The surface this binder covers on its target, a DUF6252 family protein from Aquimarina, is a face of β-strands and neighbouring loops, where hydrophobic side chains lie among polar and charged ones. The binder is a helical miniprotein of 78 residues. All structures and binding outcomes here are computed predictions, not measurements.

Target sequence: MKKFLLLFVIVSVLSSCSKDDDSSAISFGRATLKIGSVEKVFTQANSFNNGVLTLGNTEEEIAGLFFPIPTTFPITYDMDTEDIITGHYIIGGKRYNATNGILGIGKMGSLTITITAYSNSKISGTFEFIAISDDGEEIHVQQGVFDEIPDLDSIID

Starting binder: MEDEEFKKFLRKFIKAMIKLFNKAGASNEKVKEILEEVEEFLRFFRSSDEDPKERLNIISKALFLAFRAIQIFEKEKQ

In silico complex, binder last:
Amino acid sequence: MKKFLLLFVIVSVLSSCSKDDDSSAISFGRATLKIGSVEKVFTQANSFNNGVLTLGNTEEEIAGLFFPIPTTFPITYDMDTEDIITGHYIIGGKRYNATNGILGIGKMGSLTITITAYSNSKISGTFEFIAISDDGEEIHVQQGVFDEIPDLDSIID
Amino acid sequence: MEDEEFKKFLRKFIKAMIKLFNKAGASNEKVKEILEEVEEFLRFFRSSDEDPKERLNIISKALFLAFRAIQIFEKEKQ
Repeated sequence: MKKFLLLFVIVSVLSSCSKDDDSSAISFGRATLKIGSVEKVFTQANSFNNGVLTLGNTEEEIAGLFFPIPTTFPITYDMDTEDIITGHYIIGGKRYNATNGILGIGKMGSLTITITAYSNSKISGTFEFIAISDDGEEIHVQQGVFDEIPDLDSIID
Repeated sequence: MEDEEFKKFLRKFIKAMIKLFNKAGASNEKVKEILEEVEEFLRFFRSSDEDPKERLNIISKALFLAFRAIQIFEKEKQ
């Protein structure tokens, strides 16, 4: 039997007898981006605590961003930003990453994220990045756009 | 401080996912599926202390876990 730090929390989830008194439906947002001339559409887009954006359609293709909690709008994060930002693309089990610097790693790829608005627990913005896989392959993500993406922290609280 | 900011984001992220599972009332089979992903994530997280390049892969794995959790939550509601 394996014991992990999170196993303790997982057991709590399993034994929880939750009751829901509101609709609690997760609203999905929609985001788009381009790789080369190909537009990708993600219909299961969500935000967490205004600092994490997840973009999905299927388990086979997922994109995401990590950025500081915005305090003003609009705000742009880029490779010269002091706070840590990351961009990710996951396709077919292969992971591509970009960052302005995190966890002792210098800059990797390139990344620009603009948050244009936060209103009614929804976040909007644009992004682009060049992410790199473990074997050095690049993926060039351009013209990323997300509009009024629901923030799951407001729903979960 | 950078490491602490990253860990703060990850803890927040995982905490939100656990709240999603609680709210959804996910079946034991779906919970087992995510537990396997969480176990792999934890093993990967431990090994990343030895290889800084793997730290970025932790974030991408957390994104994958979040997406999986959201999908399970939506399926249980159907």

Each round alters the working design, meaning the best one so far. Residues belong to the binder unless marked as the target's.

Problem 1. What does N57L, in helix 3, do to the starting design?

Solution. Predicted affinity falls, so the substitution is dropped. N57 hydrogen-bonds to target N97 and D134. The variant cannot be placed reliably, but a leucine side chain cannot make those bonds, which probably explains the loss.

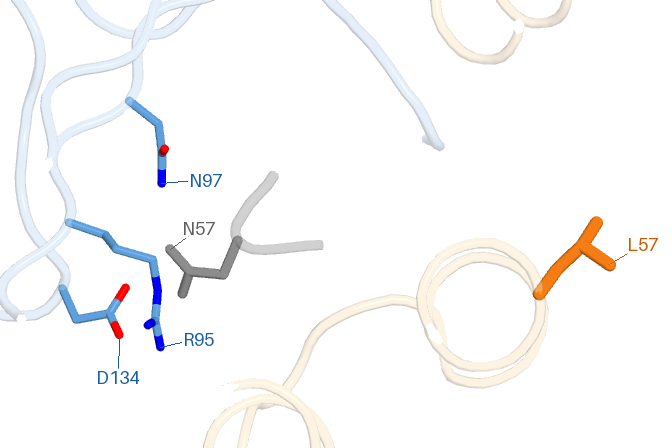
N57L is overlaid on the earlier pose, with the old side chain gray, the new one orange, and target R95, N97 and D134 blue. Each close-up shows one of several predicted models, with close polar atoms joined by dashes; a bond that most other predictions lack is treated as absent in the text.

Problem 2. How do P52E and I70L, both in helix 3, fare together?

Solution. Computed binding goes down, and neither is kept. P52 rests against target I105, and I70 against target F28, F48 and L152. A charge beside a hydrophobic residue or a differently branched side chain could each fit poorly, but no dependable structure settles it.

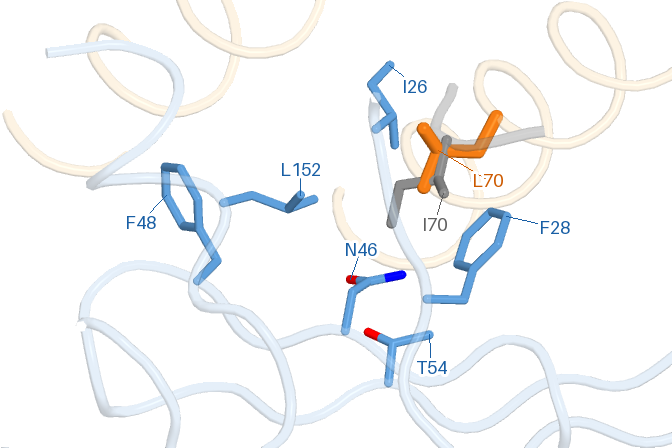
I70L is shown with target F28, F48 and L152.

Problem 3. What follows from F9Y in helix 1, with R55K and E74K in helix 3?

Solution. Predicted affinity rises, and all three enter the working design. F9 lay against target F66, whereas Y9 only grazes target I69. K55 keeps arginine's hydrogen bond to the backbone of target L103 and adds packing there, while K74 touches target F28 as glutamate did.

The binder also shifts: M1 gains a hydrogen bond to target D83, D3 bonds to the backbone of target L103 and G104, and E54 leaves the like-charged target D134. These indirect effects may explain the gain, though no single substitution can be credited.

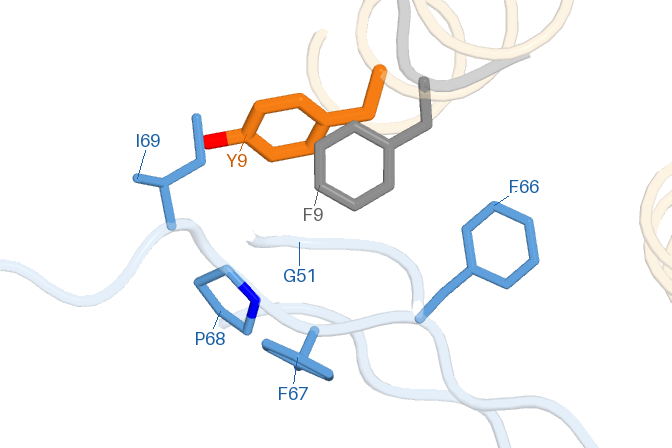
F9Y is shown with target G51, F66 and I69.

Problem 4. How does the working design respond to A16M in helix 1, plus I59L and S60E in helix 3?

Solution. It becomes far less likely to bind, by the model, so the set is discarded. A16 only brushes target D153 and I156, but I59 meets target F66, H88 and I102, and S60 meets target I90 and R95. Glutamate may be too long for serine's place, although the variant's geometry is uncertain.

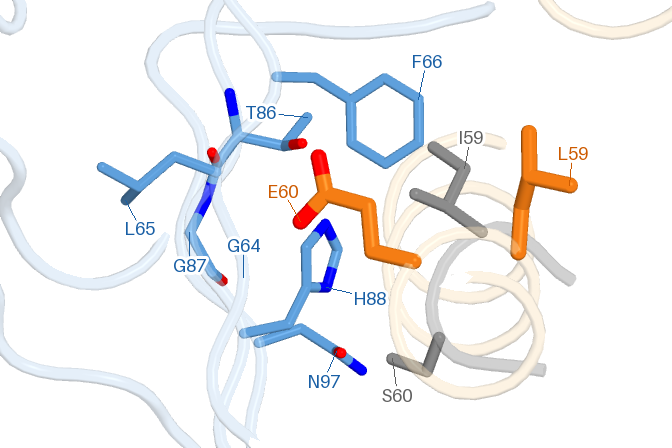
S60E and I59L are overlaid on the earlier pose near target F66, H88 and N97.

Problem 5. What happens with K23L in helix 1 and L56A in helix 3?

Solution. The pair is predicted to destabilize the complex greatly and is dropped. K23 hydrogen-bonds to the backbone of target I155 and I156, while L56 nestles among target N97, T99, I102, I105 and M108. Leucine cannot supply those bonds and alanine fills less space, so either could be responsible.

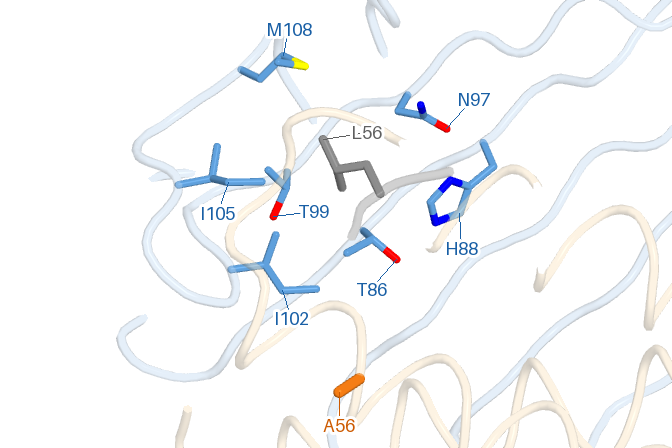
L56A is overlaid on the earlier pose near target I102, I105 and M108.

Problem 6. What if L56A comes with F67M, also in helix 3?

Solution. Computed binding drops steeply, and the working design stands. F67 lies across target Q44, G56, N57, T58, E59 and I62. Two broad contacts change at once, and although L56A is shared with the previous large loss, neither round isolates it.

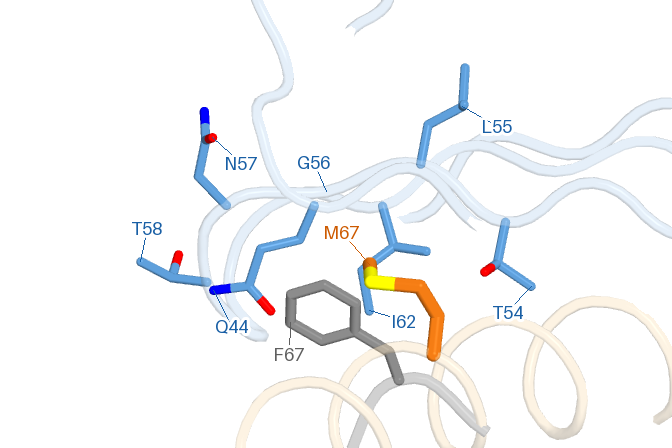
F67M is overlaid on the earlier pose near target Q44, G56 and I62.

Problem 7. And if F67M is paired with F73Y, near the end of helix 3?

Solution. Predicted affinity falls, and both are set aside. F73 touches target I26, a hydrophobic partner that may not suit an added hydroxyl. With no trustworthy placement of the variant, the two effects remain entangled.

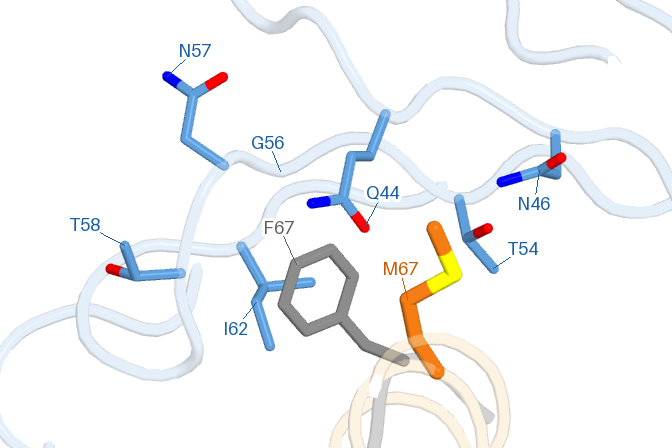
F67M is overlaid on the earlier pose beside target Q44, T58 and I62.

Problem 8. What comes of K7Q and K19V in helix 1, together with F67N?

Solution. The model makes binding much less likely, and none is retained. K7 leans on target L103, and K19 touches target I156 and forms a salt bridge with target D157. Valine cannot keep that charge pair, and a small, polar asparagine probably covers less of the patch beneath F67.

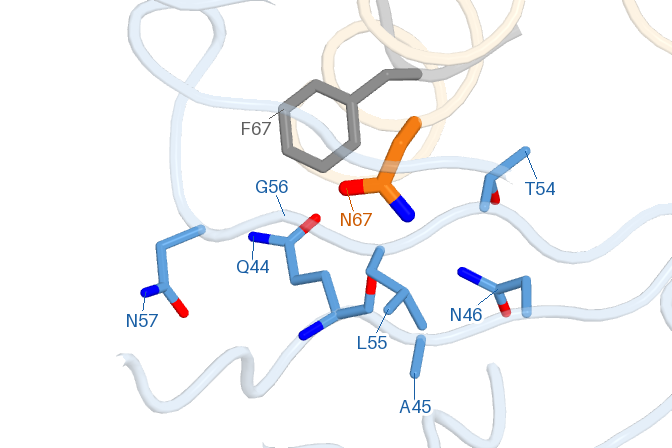
F67N is overlaid on the earlier pose near target Q44, G56 and N57.

Problem 9. How does M1S, at the amino terminus, fare with K23L and I59L?

Solution. Computed binding goes down sharply, leaving the working design unchanged. M1 bonds to target E82 and D83 through its backbone, which serine could also do. Losing K23's bonds to the target backbone, or reshaping I59 against target F66 and H88, therefore seems a likelier cause, though unproven.

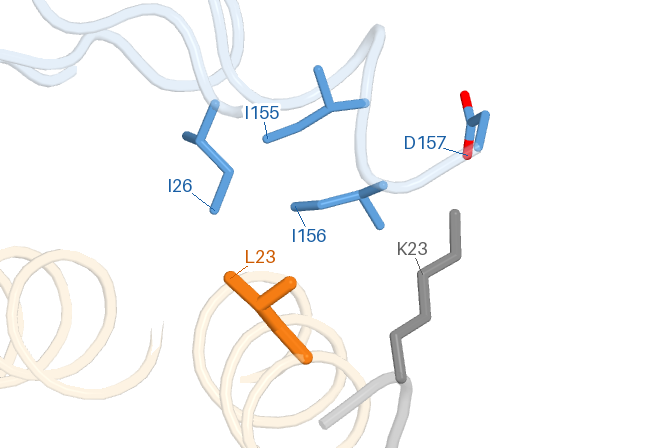
K23L is overlaid on the earlier pose near target I155, I156 and D157.

Problem 10. What do L63S and A66N do in the middle of helix 3?

Solution. They are predicted to stabilize the complex, and both are carried forward. L63 lay against target G64, F66 and H88, whereas S63 hydrogen-bonds to target T54 and H88. A66 scarcely reached target F48 and T54, but N66 hydrogen-bonds to target N46 and T54.

These strands expose polar groups, so polar partners plausibly suit them. The binder also moves, bringing F6, A16 and L20 against target L103, F48 and I26 respectively, while D3 loses its hydrogen bonds to the target backbone. The gain belongs to the pair jointly.

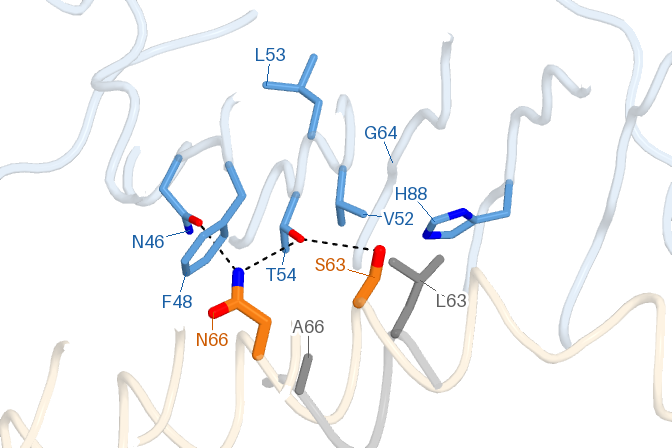
L63S and A66N are shown with target N46, T54 and H88.

Problem 11. What is the effect of R68M alone, in helix 3?

Solution. Predicted affinity falls a long way, so arginine stays. R68 forms a salt bridge with target E59. Methionine is also long but carries no charge, which suggests that the charge pairing matters.

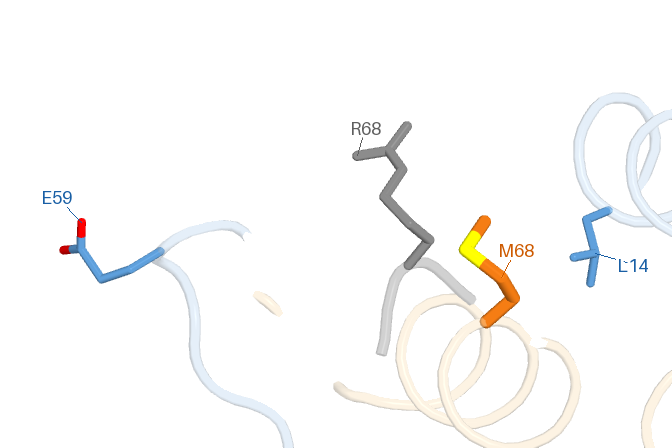
R68M is shown with target L14 and E59.

Problem 12. What about F73T alone?

Solution. This substitution is predicted to destabilize the complex severely and is not kept. The ring of F73 rests on target I26, and the shorter, more polar threonine probably cannot replace that hydrophobic contact.

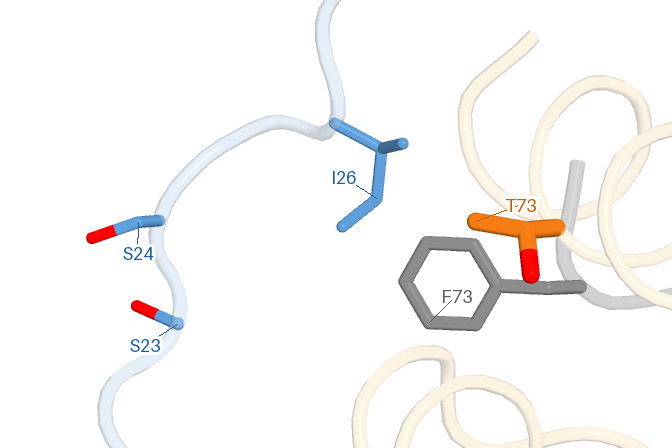
F73T is shown with target S23, S24 and I26.

Problem 13. How do A26Y, in the loop after helix 1, and N57D fare?

Solution. Binding becomes far less likely in the model, and both are rejected. A26 hardly reaches target D21, while N57 lies against target R95 and hydrogen-bonds to target N97. Aspartate lacks asparagine's hydrogen-bond donor and may repel target D134, though the bulky tyrosine could also contribute.

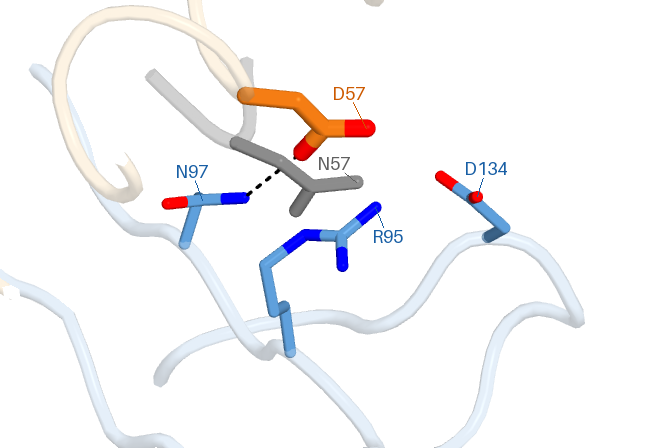
N57D is shown with target R95, N97 and D134.

Problem 14. What results from L56I with R68Q?

Solution. Computed binding goes down, so neither is adopted. I56 keeps leucine's contacts with target I105 and M108 and adds target N97, but Q68 merely skims target E59, without the salt bridge. That loss agrees with round 11, although the binder also shifts, pulling L20 off target I26, L152 and I155.

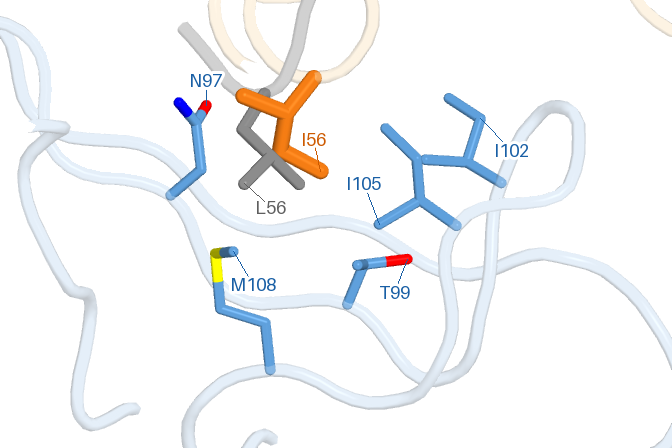
L56I is shown with target N97, I105 and M108.

Problem 15. What does E2R, near the amino terminus, do alongside K23L?

Solution. Predicted affinity declines, and the pair is dropped. E2 had no stable partner, whereas R2 hydrogen-bonds to target E82, N100 and G101. Position 23 only brushes target I156 before and after. These contacts do not explain the decline, but an accompanying shift that separates L20 and F21 from target I26 might.

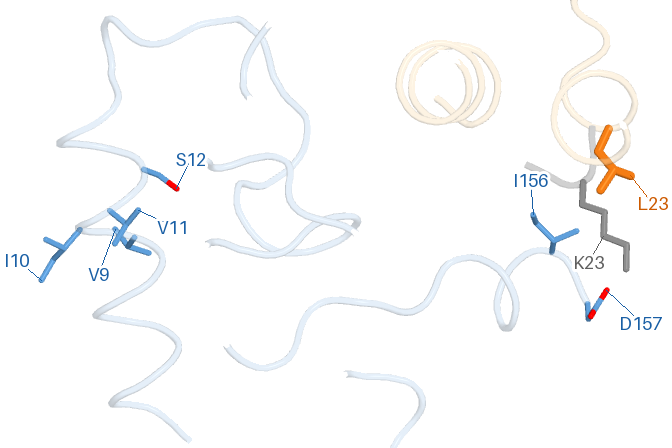
K23L is shown with target I156 and D157.

Problem 16. How does the complex respond to S27N, in the loop after helix 1, and L56Y?

Solution. It is predicted to be strongly destabilized, and the working design stays. S27 has only a glancing contact with target D21, while L56 fits against target I105 and M108. Tyrosine may be too large there, but no reliable structure confirms this.

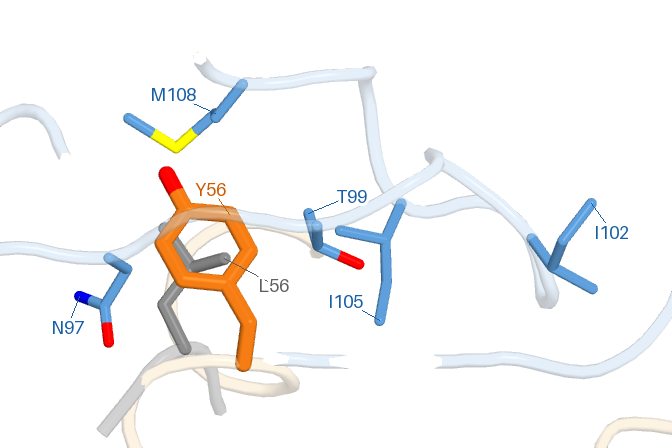
L56Y is shown with target I102, I105 and M108.

Problem 17. What follows from R68H and Q71Y in helix 3?

Solution. Computed binding plunges, and both are discarded. R68 pairs with target E59, and Q71 hydrogen-bonds to target Q44. Histidine is shorter than arginine and mostly neutral, so the salt bridge is probably lost, and tyrosine may disturb the neighbouring bond.

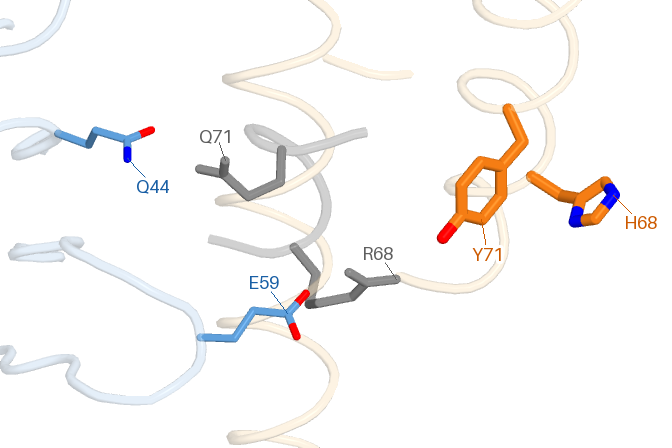
R68H and Q71Y are overlaid on the earlier pose near target Q44 and E59.

Problem 18. What does F67M do by itself?

Solution. Predicted affinity rises, and the substitution joins the working design. M67 keeps the ring's contacts with target G56, T58, E59 and I62, exchanging target N57 for Q44. Nearby, Q71 moves its hydrogen bond from target Q44 to the backbone of target N57, and N66 now packs against target T54 instead of bonding to it.

A flexible side chain may follow this surface better than a rigid ring. The losses in rounds 6 and 7 may thus reflect the partner substitutions, although those designs also lacked S63 and N66.

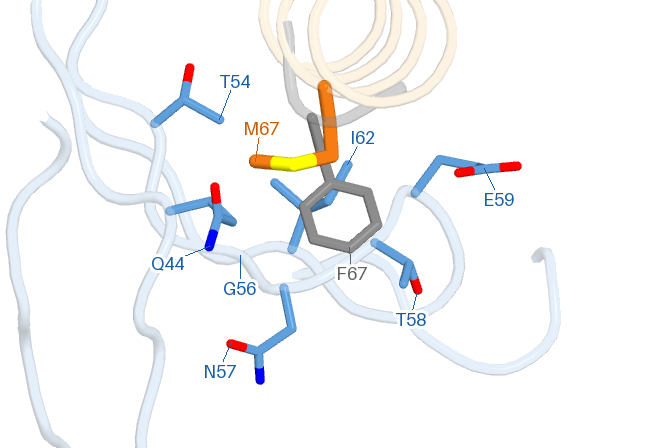
F67M is shown with target Q44, G56, T58, E59 and I62.

The best design overall carries F9Y, R55K, L63S, A66N, F67M and E74K. Its interface is modelled with confidence, and its predicted affinity is far above that of the start.

Final binder: MEDEEFKKYLRKFIKAMIKLFNKAGASNEKVKEILEEVEEFLRFFRSSDEDPKEKLNIISKASFLNMRAIQIFKKEKQ

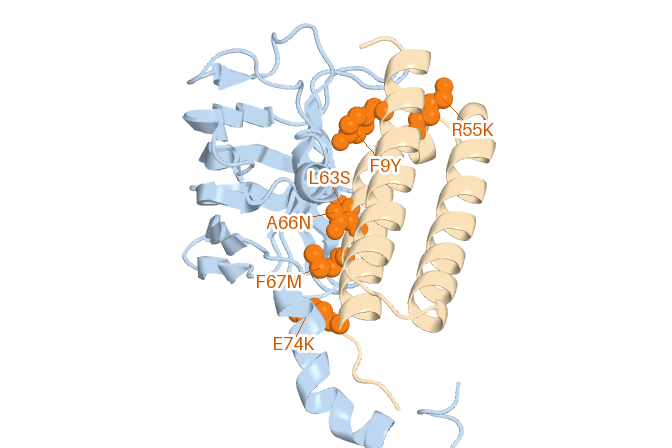
The whole final complex is shown with the target pale blue, the binder pale orange and the substituted side chains as orange spheres.

Against this target, the predictions favor a helix 3 that matches hydrophobic and polar patches in turn. They prefer aliphatic L56 against target I105 and M108, I59 against target F66, and I70 against target F28, though these positions were changed only in combinations. Small or amide-bearing polar residues suit the strands: N57, S60, S63 and N66 hydrogen-bond to target N97, R95, H88 and N46 respectively. Single substitutions support asparagine at 57, flexible methionine at 67, positive arginine at 68 facing target E59, and a large hydrophobic ring at 73 beside target I26.

Helix 1 completes the modelled interface, with Y9 bonding to the backbone of target F48, G51 and V52, L20 covering target I26, F48 and L152, and K23 bonding to the backbone of target I155 and I156. The predictions argue against neutralizing position 68, putting leucine at 57 or putting threonine at 73. Less directly, they also disfavor resizing position 56, placing acids at 57 or 60, and gaining peripheral hydrogen bonds at the expense of the packing around L20.